Client: My target is a carboxypeptidase regulatory-like domain-containing protein from a Gemmatimonadota bacterium, possibly just one domain of it.

Target sequence: MCTKELRFGIQMEVVNAESGNPSAAGATMTLNEGAYFESTVGIEDNSMLIGAPERAGTYIVTVARSGYHTWIRTDVVVTADECHVKTVSLRAELEPI

My starting design is an 82-residue minibinder: GKKHFEPEVFDVPAKDLAKVIKELIKLGYVPIPPLPPDIDNPKVKLPNVISFVKKGTKIFFKLFPDDDPDYYTLVKLTLVED

The predicted pose of the binder on its target:
């Protein structure tokens, strides 16, 4: 039987590619699939960015922060079983400009 | 000890959507992406998912349509650190 828990299709850790330090403060994650668009922003450096609530799909994912090259991943596939999405864990290593 | 989000899920009647958004903004939450003006106008298109974030708290919200078009889902997300 399905649990009532809500799962997100994507969770994103954001770090500085050079130091490895958490770097999510002010980082904006976007998800696009056709007409579907979702956005969120990290409040603290150690924030986990999450999206695609119970939504399977194939996403273009970006993570952008001032002072860094924009991170992009195409063809991010989120699948689901009969109950919930299977969360895809990603790590955006942001390259300083 | 690990970090995770503990969700609480609330059903929001579609007729109350603008009220709930305004209540969150009044509490200091910032909608992401930015919302169009005049959210009381039913012809105004809102983003598929609205994230609500606030500096200095571990509590976040997400608001998105339910499968039932008469409802929206509001999720309160509490970041828990062990």
């Amino acid at each position: 039987m399905c649990t009532k828990e809500l799962r997100f299709g994507i969770q994103m850790e954001v770090v500085n590619a050079e130091s490895g330090n958490p770097s999510a403060a002010g980082a904006t994650m976007t998800l696009n699939e056709g007409a579907y668009f979702e956005s969120t922003v990290g409040i603290e450096d150690n924030s986990m960015l999450i999206g695609a609530p119970e939504r399977a799909g194939t996403y273009i994912v970006t993570v952008a922060r001032s002072g860094y090259h924009t991170w992009i991943r195409t063809d991010v596939v989120v699948t689901a079983d009969e109950c919930h999405v299977k969360t895809v864990s990603l790590r955006a290593e942001l390259e300083p400009i | 000890g690990k970090k995770h989000f503990e969700p609480e899920v609330f059903d929001v009647p579609a007729k109350d959507l603008a009220k709930v958004i305004k209540e969150l903004i009044k509490l200091g939450y910032v909608p992401i992406p930015p919302l169009p003006p005049d959210i009381d106008n039913p012809k105004v298109k809102l983003p598929n998912v609205i994230s609500f974030v606030k500096k200095g708290t571990k509590i976040f919200f997400k608001l998105f349509p339910d499968d039932d078009p008469d409802y929206y889902t509001l999720v309160k997300l509490t970041l828990v650190e062990d």

What is the site like?

Consultant: It spans strands and loops of the target, mixing hydrophobic residues such as L6, F8, I43 and I50 with polar S39 and T40 and acidic E38 and E44. All structures and binding outcomes here are predictions, with no measured affinities behind them. Each candidate is compared with the parent, the best design so far.

Client: Assume I32L+V49K were introduced. Is binding predicted to drop?

Consultant: Yes, sharply. In the parent, binder I32 lies against target S39, T40 and V41, while binder V49 meets target E38 and P53. The candidate has no reliable docked arrangement. Leucine's different branching or lysine's length and charge could spoil the fit, but the two effects can't be separated.

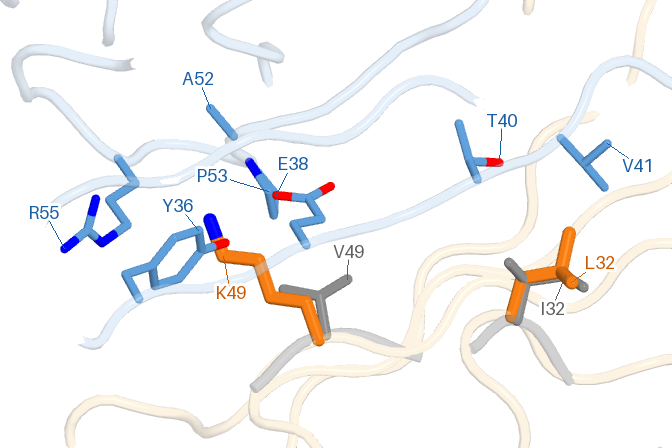
I32L+V49K laid onto the parent's pose near target E38, T40, V41 and P53, with old side chains gray, new ones orange and target residues blue. Each close-up shows one of several predicted models, with close polar atoms joined by dashes; the text follows the consensus of the predictions, so the two can differ.

Client: I'm planning to introduce V49P. What happens to binding?

Consultant: Predicted binding decreases, and the binder's placement becomes uncertain. Proline is nonpolar like valine, but it restricts the backbone and may distort the loop that reaches target E38 and P53.

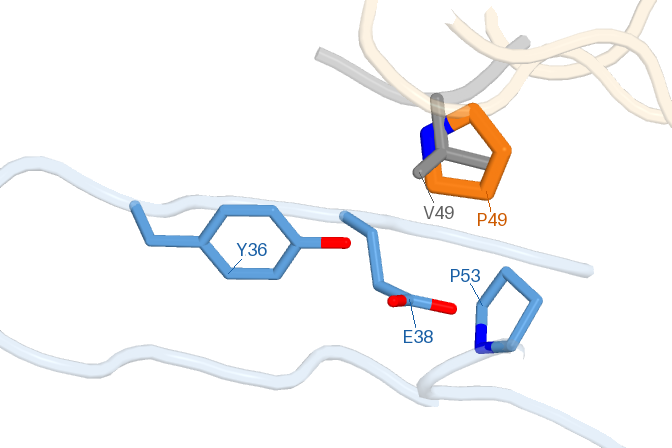
V49P beside target Y36, E38 and P53.

Client: Is this binder improved by N48E?

Consultant: It appears not; predicted binding hardly changes. Glutamate keeps asparagine's contact with target Y36 but loses its hydrogen bond to the target's F37 backbone, and binder V49 leaves target P53. New contacts from binder K3 and E81 to target N46 may compensate. The parent stays.

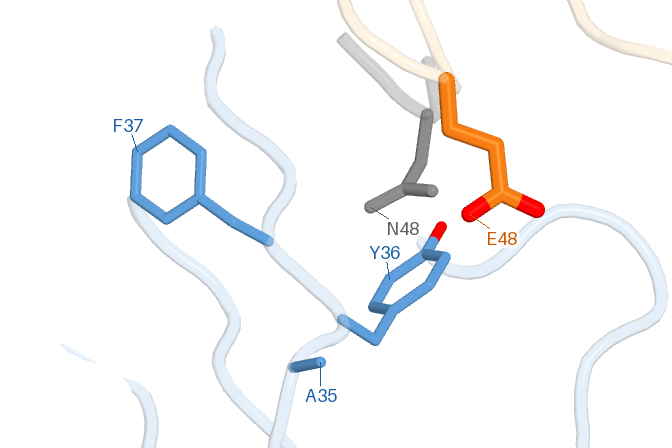
N48E near target A35, Y36 and F37.

Client: Does F64H strengthen binding?

Consultant: No, predicted binding gets much weaker, with no dependable pose. Binder F64 covers target L6 and P53, and the more polar histidine ring probably suits these nonpolar partners poorly.

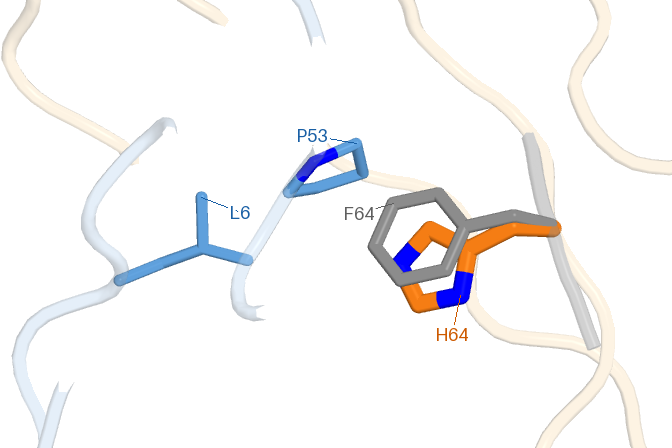
F64H next to target L6 and P53.

Client: Is L77E an upgrade or a downgrade?

Consultant: A large predicted downgrade. Binder L77 nestles against target F8 and I50, whereas the candidate finds no convincing placement. Burying a carboxylate on that hydrophobic patch would likely cost it water without supplying a charged partner.

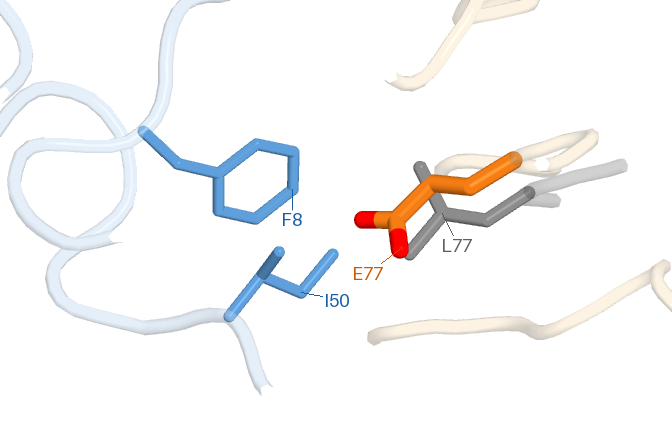
L77E facing target F8 and I50.

Client: Assume K3W were introduced. Is binding predicted to drop?

Consultant: No, it's predicted to stay level. Binder K3 only grazes target N46, and tryptophan makes fuller contact. Extra bulk against this polar loop residue seems to earn little, so the parent is unchanged.

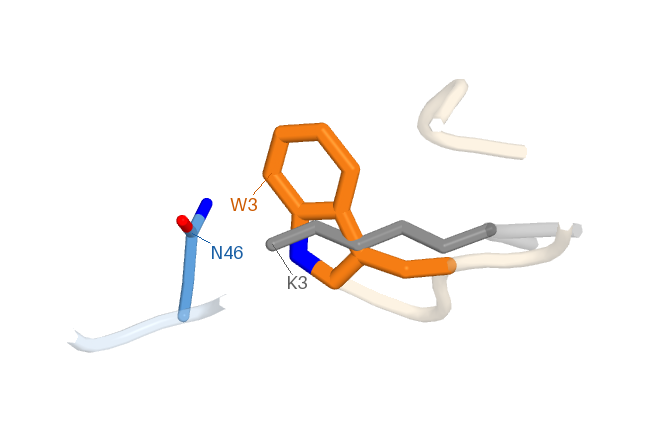
K3W beside target N46.

Client: What happens to binding if I introduce K62Y?

Consultant: It is predicted to decrease. Binder K62 lies along target F8 and I50, forms a salt bridge with target E38 and hydrogen-bonds to the target's I50 backbone. With tyrosine, the docking is unresolved. A rigid, neutral ring probably can't replace a flexible hydrocarbon chain with a charged tip.

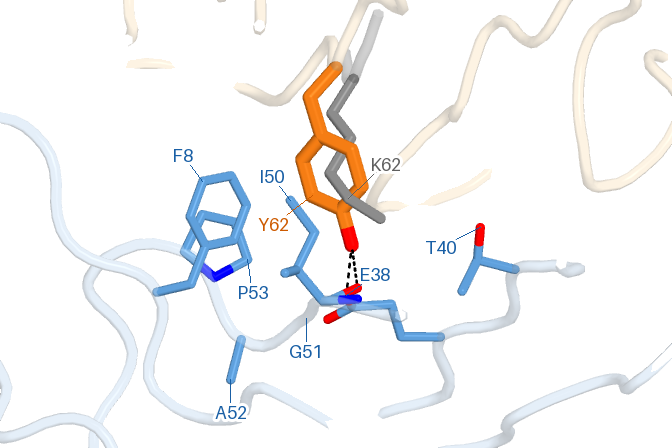
K62Y among target F8, E38, T40 and I50.

Client: Is the binder improved by L17A?

Consultant: It appears so: predicted binding improves, and this becomes the parent. Position 17 is in the binder's first helix, and neither side chain keeps in touch with the target, so the contacts don't explain the gain.

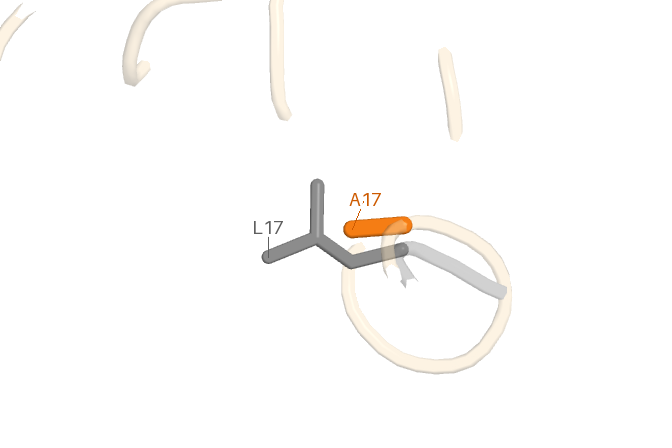
L17A, with no target residue close enough to draw.

Client: Does F64L strengthen binding?

Consultant: No, it gets weaker in the prediction. Leucine keeps phenylalanine's contact with target P53 but misses target L6. Binder N48 also loses its bond to the target's F37 backbone, and binder V49 shifts from target P53 to Y36. In this parent, the smaller side chain may unsettle the neighboring contacts.

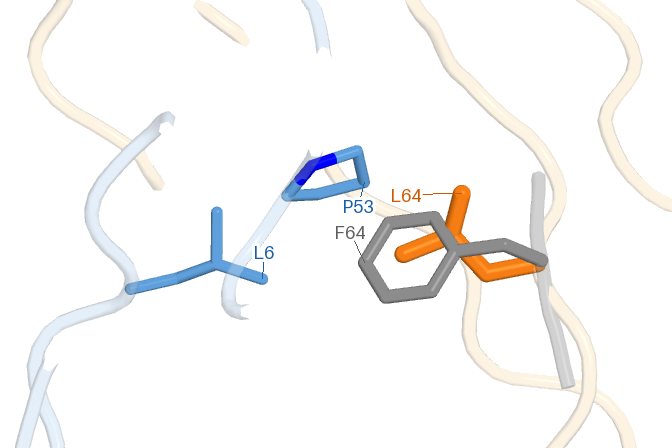
F64L near target L6 and P53.

Client: Is I32E+P33R an upgrade or a downgrade?

Consultant: A steep predicted downgrade, leaving no trustworthy model of the complex. Binder I32 rests on target S39, T40 and V41, and binder P33 skims target F37 and S39. Charging that contact or losing proline's rigidity might be responsible; neither mutation is isolated.

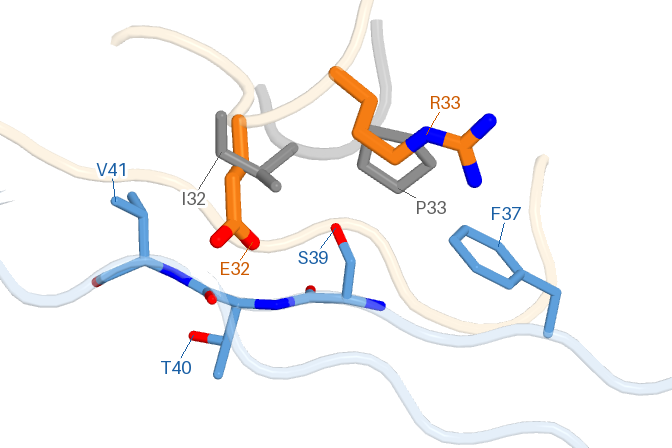
I32E+P33R alongside target F37, S39, T40 and V41.

Client: Assume I32V were introduced. Is binding predicted to drop?

Consultant: No, it's predicted to rise, so I32V joins L17A in the parent. Valine retains target S39 and T40 while giving up V41. Elsewhere, binder K3 gains a hydrogen bond to the target's N46 backbone, and binder V75 eases off target L6. Keeping isoleucine's branching near the backbone with less bulk may let the surfaces settle better.

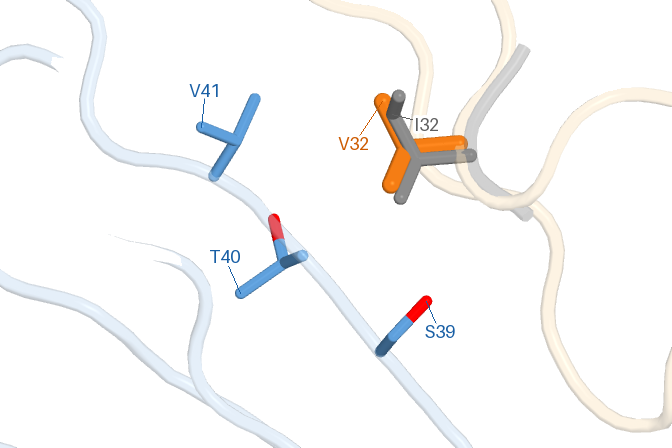
I32V against target S39, T40 and V41.

Client: I'm planning to introduce K55D. What happens to binding?

Consultant: Predicted binding falls a long way, and no clear pose emerges. Binder K55, in a loop, leans on target I43. Aspartate lacks lysine's long hydrocarbon stretch, and its charge may be unwelcome with target E44 next along the chain.

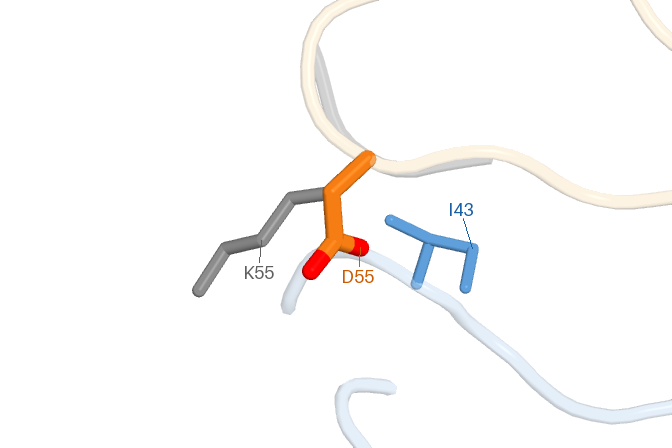
K55D laid onto the parent's pose near target I43.

Client: Is the binder improved by V75A?

Consultant: The prediction says so, and V75A is carried forward. Binder V75 only brushes target L6 and F8; alanine brushes just L6, and binder L77 loses contact with target I50. Those losses don't account for the improvement, though valine's bulk seems dispensable.

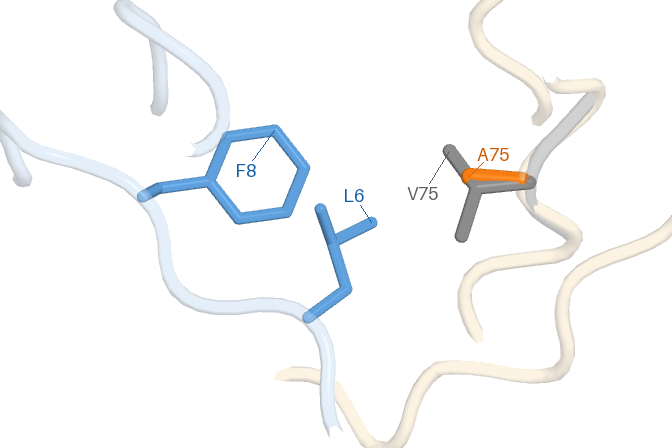
V75A near target L6 and F8.

Client: Does F64L strengthen binding in this parent?

Consultant: No, predicted binding stays about the same, so F64 remains. Leucine now reaches both target L6 and P53, as phenylalanine does, and binder F60 gains contact with target I43. With I32V and V75A present, the smaller residue appears able to cover the patch, which suggests that coverage matters more than aromaticity.

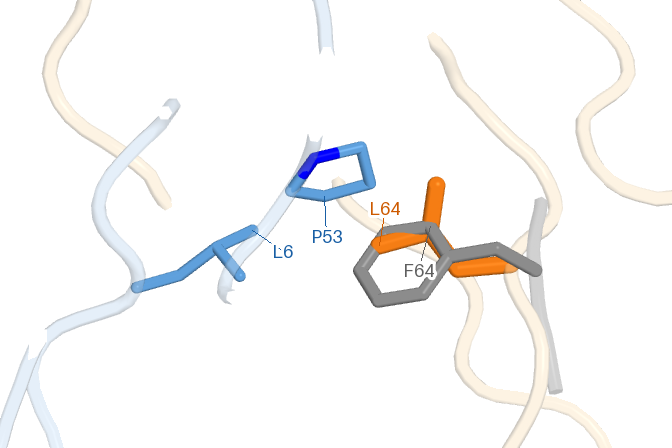
F64L in the parent carrying V75A, beside target L6 and P53.

Client: Is E6V+F60M an upgrade or a downgrade?

Consultant: A large predicted upgrade, and the new parent. Binder position 6 has no lasting target contact before or after. At binder position 60, a glancing touch on target I43 becomes one on T40 and V41.

The bigger changes lie elsewhere. Binder K2 forms a salt bridge with target E13, while binder K3 forms one with target E44 and makes a backbone-to-backbone hydrogen bond with target N46. Binder F5, P7 and K55 let go of target M48, L6 and I43, respectively. Removing a negative charge or introducing flexible methionine may help the binder's N-terminal segment reseat, but neither mutation can be credited alone.

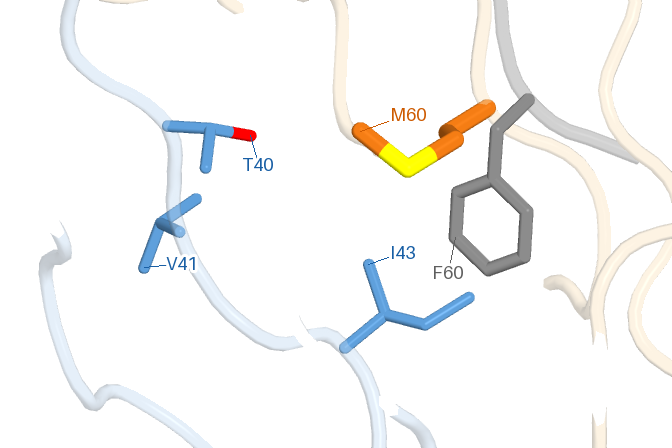
The F60M mutation near target T40, V41 and I43.

Client: Assume K3M were introduced. Is binding predicted to drop?

Consultant: No, it's predicted to hold level, and the parent keeps K3. Methionine loses the salt bridge to target E44, and binder F5 loses target S47, but the backbone bond and contact with target N46 persist. The charge here seems optional.

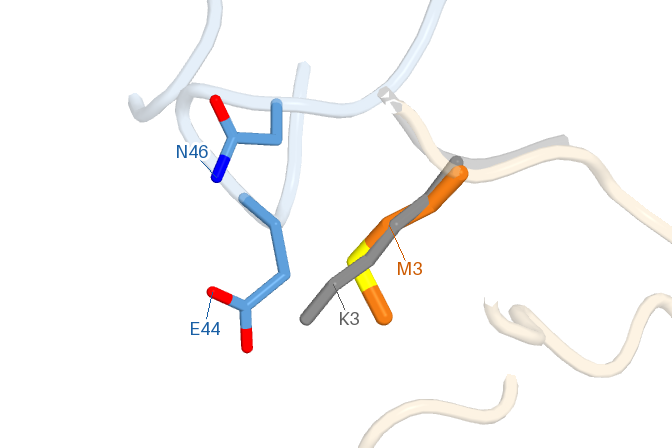
K3M beside target E44 and N46.

Client: Which design is best overall?

Consultant: The one carrying E6V+L17A+I32V+F60M+V75A. It is predicted to bind far better than the start, with a confidently modelled interface.

Its sequence is: GKKHFVPEVFDVPAKDAAKVIKELIKLGYVPVPPLPPDIDNPKVKLPNVISFVKKGTKIMFKLFPDDDPDYYTLAKLTLVED

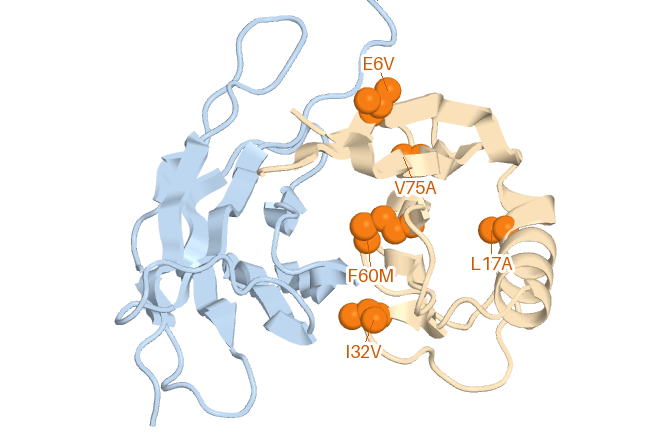
The final complex, with the target pale blue, the binder pale orange and side chains that differ from the start as orange spheres.

Client: So what does this target want from a binder?

Consultant: The predictions favor nonpolar cover for its hydrophobic patches. Binder L77 sits on target F8 and I50, and binder F64 on target L6 and P53, where leucine suffices only in some backgrounds. Binder F5, V53 and L79 gather around target I43. Compact valines suit binder position 32, against target S39 and T40, and position 49, against target E38 and P53.

They also favor lysine at binder position 62, which in the final model lies along target F8 and I50 and hydrogen-bonds to target T40 and the I50 backbone. Binder K2 pairs with target E13, and binder K3 and K58 with target E44, although position 3 tolerates uncharged side chains. Small alanines are preferred at binder positions 17 and 75, for reasons the contacts leave open.

The predictions argue against acids at binder positions 55 and 77, histidine at 64, tyrosine at 62 and proline at 49, as well as the pairs I32L+V49K and I32E+P33R.